The target is ferrous iron transport protein A from Clostridiaceae.

Target sequence: MMPLSFVNSGEVVEIIKIVGNENFVKRLMEMGFNTGSQVKMVKNSDGNLIVGLGEGRIVLGRAMAGKVMVSN

Starting minibinder sequence: MSEAARKWLLSIAKDLAEETGAKAFPVLLNVIKYTPKSGKEPAELFIATFNVGGEEIRAINDDGSDYDFEEEEEEEEAYQENVTGLLNQ

Computed backbone of the complex, before any changes:
Amino acid sequence: MMPLSFVNSGEVVEIIKIVGNENFVKRLMEMGFNTGSQVKMVKNSDGNLIVGLGEGRIVLGRAMAGKVMVSN
Amino acid sequence: MSEAARKWLLSIAKDLAEETGAKAFPVLLNVIKYTPKSGKEPAELFIATFNVGGEEIRAINDDGSDYDFEEEEEEEEAYQENVTGLLNQ
């Protein structure tokens, strides 16, 4: 289990949980970050991460991505 | 719109321009402010929707606050921008 922010570009991982208070967890789950969902790392940069989730792409701030725990 | 939010939108616009090749796209920014009953300093969550070549790309970040508290009030402000000038600076 590792933070999403450590996933290399091109890798596909599975969401395990989101670490944070209820409001952050709720908002991320509404965007599709649910347990068991697969996420593709499209671009991992110093400030923002671009990920593929479902049929769309989402940009996460690096701090926010560090709260999303994944399995490879 | 706060300077932190503007700076963050600029960083995303740069990343999206590099990834997609687009030079200009509209963006809708929602700033959600959580004000706790305890009187602790409010926290902000930034949610942006970028329309890039017909694709909606959503972005989410925070102001770095710890939201481990019960909220009593939620406020939301929305801003619309076109990021053309942002990408050429």
């Amino acid at each position: 289990m590792m933070p999403l922010s450590f996933v290399n570009s091109g890798e596909v991982v599975e969401i395990i949980k989101i670490v944070g208070n209820e409001n952050f967890v709720k908002r991320l789950m509404e965007m599709g970050f649910n347990t068991g969902s697969q996420v593709k790392m499209v671009k991992n940069s110093d400030g923002n991460l671009i990920v593929g989730l479902g049929e769309g792409r989402i940009v996460l701030g690096r701090a926010m991505a560090g709260k999303v725990m994944v399995s490879n | 719109m706060s300077e932190a939010a503007r700076k963050w939108l600029l960083s995303i616009a740069k990343d999206l321009a590099e990834e997609t090749g687009a030079k200009a796209f509209p963006v809708l920014l929602n700033v959600i402010k959580y004000t706790p009953k305890s009187g602790k300093e409010p926290a902000e969550l930034f949610i942006a929707t970028f329309n890039v070549g017909g694709e909606e790309i959503r972005a989410i970040n925070d102001d770095g606050s710890d939201y481990d508290f019960e909220e009593e009030e939620e406020e939301e402000e929305a801003y619309q921008e076109n990021v053309t000038g942002l990408l050429n600076q």

All structures and binding effects described here were predicted by computer, and none was measured in a laboratory.

The first design made three edits to the binder: D15S, E18N and L45N. In helix 1, D15 had formed a salt bridge with target K43, while E18 had no steady partner. L45, in strand 2, had rested against target F24 and R27. The combination was expected to hurt, and the parent sequence was kept. S15 only grazed K43, N45 kept F24 but lost R27, and binder E74 also lost its salt bridge to R27. Thinner coverage of that target helix may have contributed.

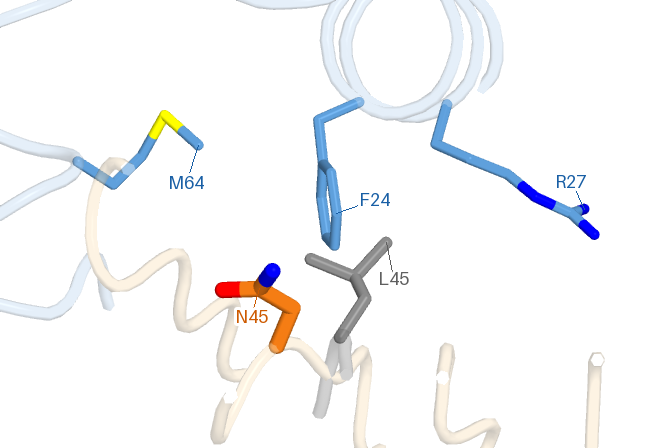
The L45N edit near target F24, R27 and M64, with the old side chain in gray, the new one in orange and target residues in blue. Each close-up shows one of several predicted models, with close polar atoms joined by dashes; the text follows the consensus of the predictions, so the two can differ.

E19F replaced a helix 1 glutamate that had only brushed target I50. Predicted binding was about unchanged, so the edit was not kept. The new ring lay against target V42, I50 and R57, but these added contacts brought no evident benefit.

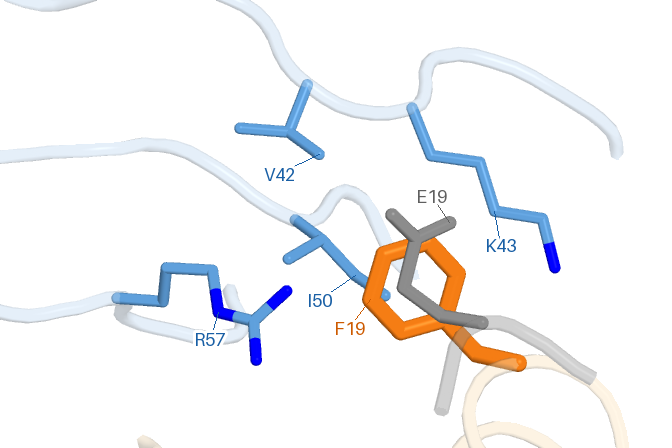
E19F beside target V42, K43, I50 and R57.

Next came L45K, E56K and N61D. Binder L45 had touched target F24 and R27, N61 had sat against target G61, and E56 had made no lasting contact. By the score, this design was level with the parent sequence, which stayed. K45 and D61 had no steady partners, and K56 scarcely reached target R57. New contacts from binder I12 and L16 to target N48 and V59, respectively, may have offset the losses.

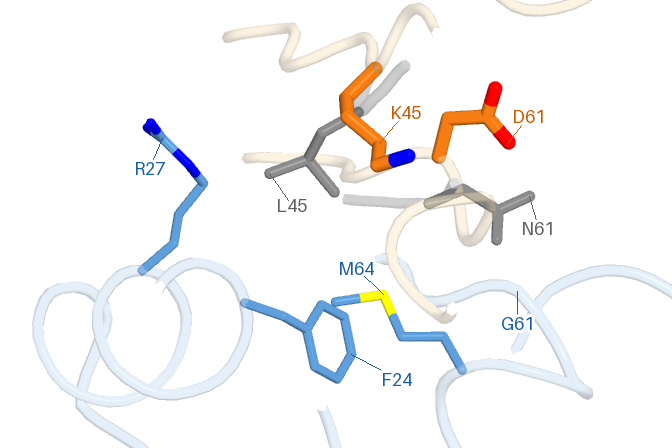
L45K and N61D with target F24, R27, G61 and M64.

Another design combined E19D, L45Y and I57S. Alongside L45's contacts with target F24 and R27, binder E19 had lightly touched target I50, and I57 had skimmed target R57 and V59. The result was a large predicted loss. The binder could not be placed on the target with confidence, leaving no contacts to show which edit was responsible.

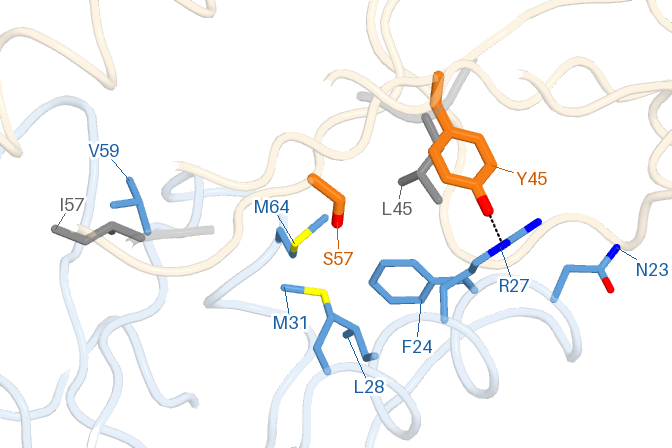
L45Y and I57S, shown with target residues including F24, R27, M31 and V59.

T20Y, A59Y and I60L changed one position without steady target contact and two in strand 3. Binder A59 had leaned on target V59. I60 had nestled among target L28, M31 and M64 while its backbone hydrogen-bonded to those of target V59 and G61. The edits were predicted to weaken binding. The backbone bonds survived and Y20 found no partner, but the binder shifted, and helix 1 lost contacts with target N48 and V59. A bulky tyrosine in place of alanine may have forced the shift, though it was not tested alone.

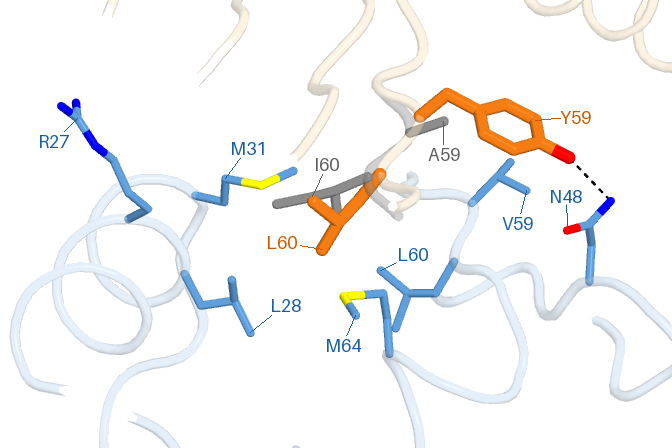
I60L and A59Y among target L28, M31, N48, V59 and M64.

I12F, T20E and E71Q were tried together. Binder I12 had rested on target V59, E71 had hydrogen-bonded to target N23, and T20 had lacked a partner. By the model, this design was far less likely to bind, and no reliable arrangement of the complex emerged. Phenylalanine might have been too large for the space beside V59, but the other edits could also have mattered.

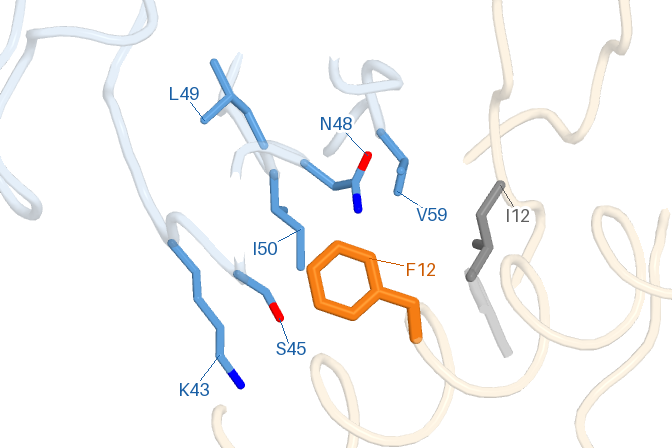
I12F near target K43, N48, I50 and V59.

D15S was then made alone, replacing the aspartate that had paired with target K43. It was expected neither to help nor to hurt appreciably, and was not carried forward. The serine made no steady contact, so the salt bridge appeared dispensable. This suggested that the first design's loss had involved L45N or E18N.

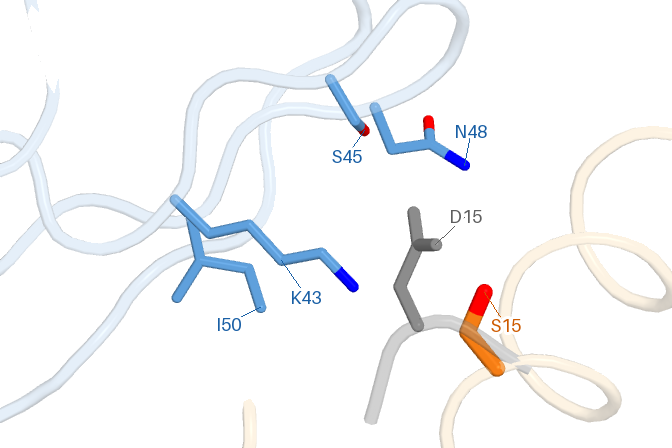
D15S with target K43, S45, N48 and I50.

I12V trimmed one carbon from the helix 1 side chain that had touched target V59. It was predicted to strengthen binding, and this design became the parent sequence. Valine kept the V59 contact, while binder Y34 gained one with target F24. A smaller hydrophobic residue may have let the binder settle more snugly, which would also fit the result of the design containing I12F.

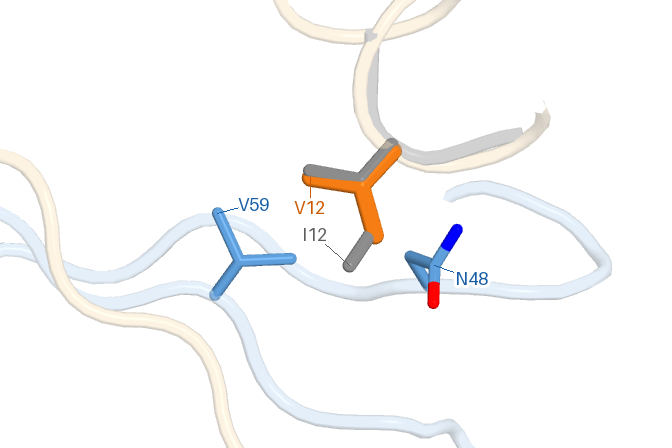
I12V next to target N48 and V59.

On that background, Y34L and D62L introduced two leucines. Binder Y34 had lain against target N23 and F24, and D62 had touched target F24 and M64 while forming a salt bridge with K67. The pair was far inferior by the score, and the modelled placement was too uncertain to read. Losing the aromatic ring, the charge pair or both could have been the cause.

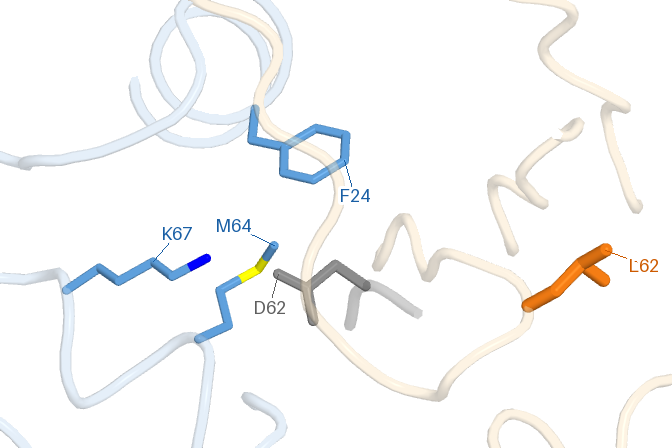
D62L near target F24, M64 and K67, with the variant overlaid on the earlier design's pose.

D62L appeared again, now with I60M and E73Y. Binder I60 had occupied the patch of target L28, M31 and M64, D62 had contacted target F24, M64 and K67, and E73 had no regular partner. This was a predicted gain, and all three edits entered the parent sequence. M60 retained the backbone bonds and extended its reach to target R27 and L60. L62 kept only M64, Y73 made a backbone hydrogen bond with target N23, and binder F69 engaged target N21 and F24.

The long, flexible methionine plausibly fitted the hydrophobic patch better, although the credit could not be divided. Because D62L was tolerated here, Y34L became the likelier source of the previous design's loss.

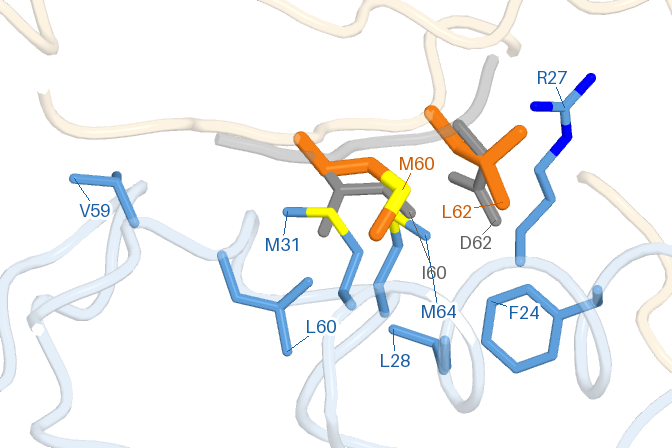
I60M and D62L among target F24, R27, L28, M31, L60 and M64.

The next edits were W8S, M60Y and E75Q. Binder W8 had hydrogen-bonded to target N48, M60 had filled the patch around target L28 and M31, and E75 had formed a salt bridge with target R27. Together they were expected to hurt badly. The binder shifted, S8 hardly reached N48, and Q75 had no steady contact. Y60 held on to target M31 and M64 but lost R27, L28 and L60, suggesting that a rigid ring could not follow the surface as methionine had. The lost polar contacts may have added to the cost.

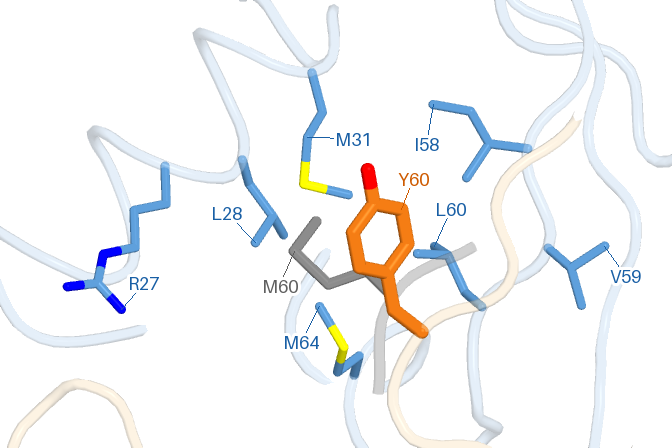
M60Y with target R27, L28, M31, L60 and M64.

N61G removed the binder side chain that had sat against target G61. The design was less likely to bind, by the model. The new glycine only grazed target M64, and binder W8 and L45 lost their contacts with target N48 and M64, respectively. Since aspartate had been tolerated here in an earlier combination without steady target contact, the likelier problem was glycine's flexibility, which tends to destabilize a strand.

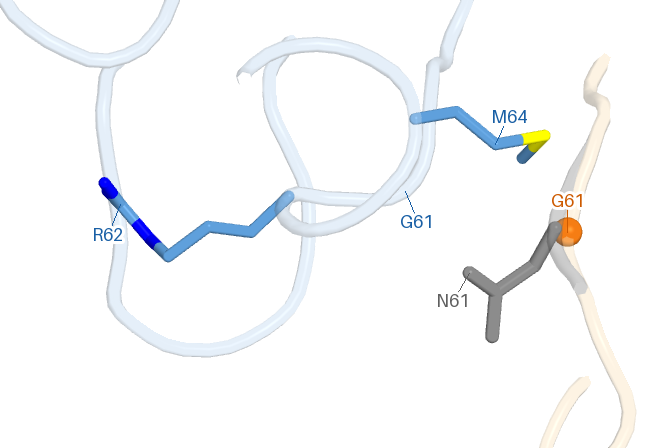
The binder's N61G edit beside target G61, R62 and M64.

E75D shortened the strand 4 side chain that had paired with target R27, while keeping its charge. The prediction hardly moved, and the parent sequence retained glutamate. Aspartate made no lasting target contact, so this salt bridge also seemed to contribute little, as is common for charge pairs exposed to water.

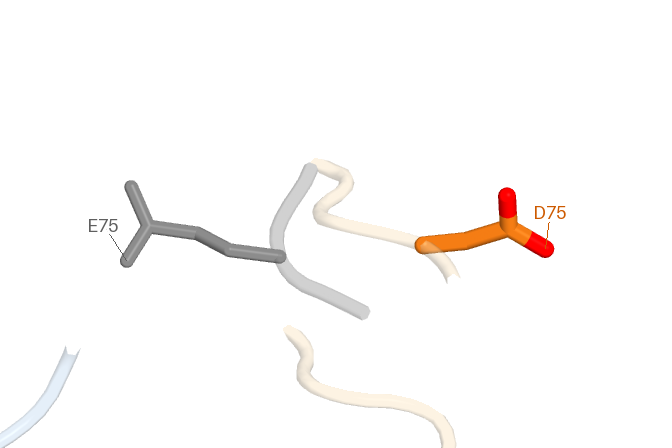
E75D, with the old binder overlaid on the new pose and no target residue near enough to draw.

L62V and F69D followed. Binder L62 had touched target M64, while the loop residue F69 had contacted target F24 and K67 and made backbone hydrogen bonds with N21. This design was superior by the score and became the parent sequence. V62 reached both F24 and M64, and D69 lay against target G20 while keeping a backbone hydrogen bond to N21. Binder Y34 also regained target F24, and D15 bonded to target S45. Valine's preference for strands and aspartate's suitability for loops could each have helped, but neither edit was isolated.

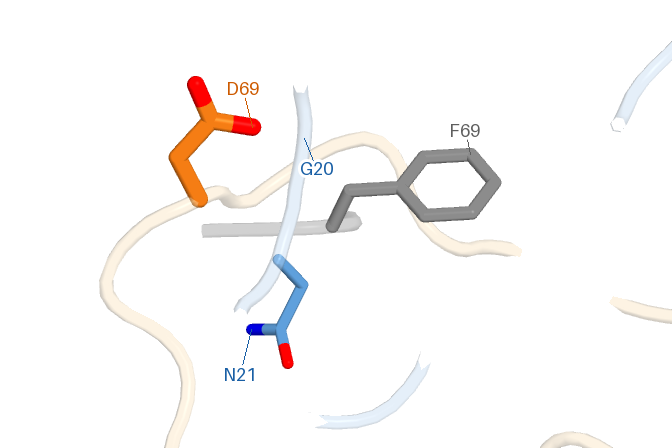
F69D near target G20 and N21, with the old binder overlaid on the new pose.

I57V, A59G and V62F all fell in strand 3. Binder I57 had rested on target R57 and I58, A59 on target V59, and V62 on target F24 and M64. The outcome was a predicted loss. V57 preserved its contacts, but G59 only skimmed target M31 and V59, and F62 lost F24. Glycine may have loosened the strand, and phenylalanine may have fitted less well than the compact valine.

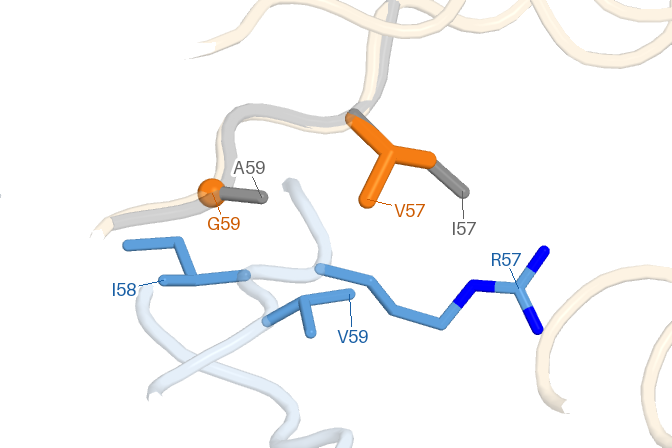
I57V and A59G opposite target R57, I58 and V59.

L45Q, E55I and R58V made up another design. Binder L45 had touched target R27 and M64, and E55 had formed a salt bridge with target R57. R58 had lain on target M31, with its backbone bonded to target V59. Binding was predicted to weaken sharply. Q45 hydrogen-bonded to R27 but lost M64, I55 had no steady partner, and binder M60 lost target L60. V58 kept arginine's contacts, so the visible losses lay elsewhere, though that did not clear R58V.

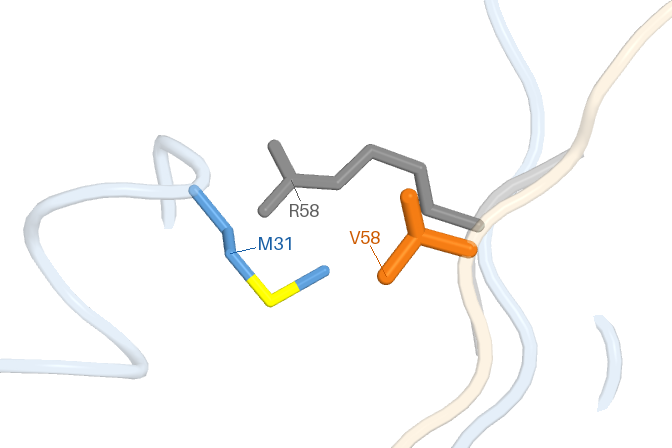
R58V beside target M31.

L45E, R58W and D69Q revisited two of those positions. Binder L45 had contacted target R27 and M64, R58 had met target M31 and V59, and D69 had engaged target G20 and N21. By the model, the design was much less likely to bind. E45 added a salt bridge with R27 and W58 kept the old contacts, while Q69 lost the bond to N21 and binder Y34 lost target F24. These modest changes did not readily explain so large a drop.

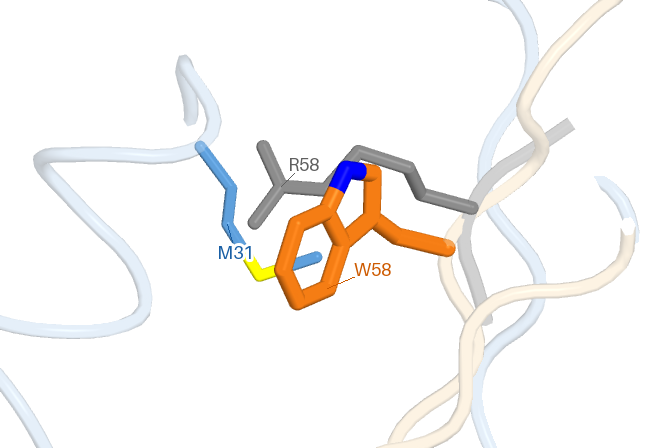
R58W beside target M31.

The best design overall carried I12V, I60M, D62V, F69D and E73Y. It was predicted to bind far better than the starting sequence, with a confidently modelled interface.

Final sequence: MSEAARKWLLSVAKDLAEETGAKAFPVLLNVIKYTPKSGKEPAELFIATFNVGGEEIRAMNVDGSDYDDEEEYEEEEAYQENVTGLLNQ

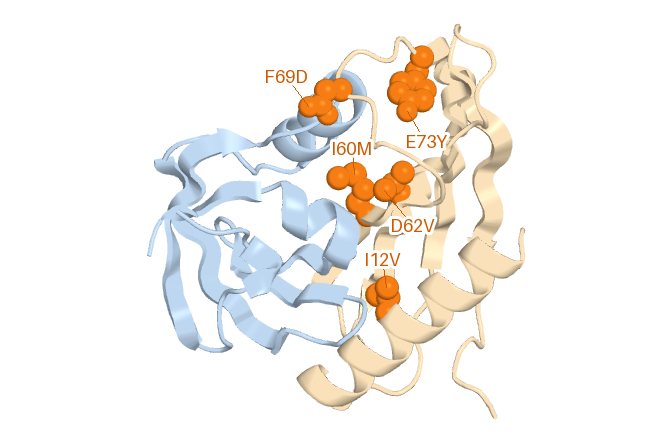
The whole final complex, with the target in pale blue, the binder in pale orange and side chains that differ from the start as orange spheres.

The predictions favored a binder whose strand 3 paired with the target's backbone, through bonds from binder positions 58 and 60 to target V59 and G61. Around that pairing, they preferred a flexible methionine at 60 against target L28, M31 and M64, a compact valine at 62 against target F24 and M64, and small hydrophobic residues at 12 and 59 against target V59. The best design also covered target N23 and F24 with tyrosines at 34 and 73, placed aspartate at 69 by target G20 and N21, and retained L45, I57 and R58. Of its edits, only I12V was tested alone, so the other preferences were less certain.

The predictions argued against glycine in strand 3 and, from combined edits only, against aromatic rings at binder positions 12, 59, 60 and 62. Most designs replacing L45, and both replacing R58, also fared worse. The salt bridges from binder D15 and E75 could each be given up at little predicted cost, and extra hydrophobic contact at 19 added little. What the predictions favored most was a paired strand surrounded by hydrophobic side chains of a fitting size.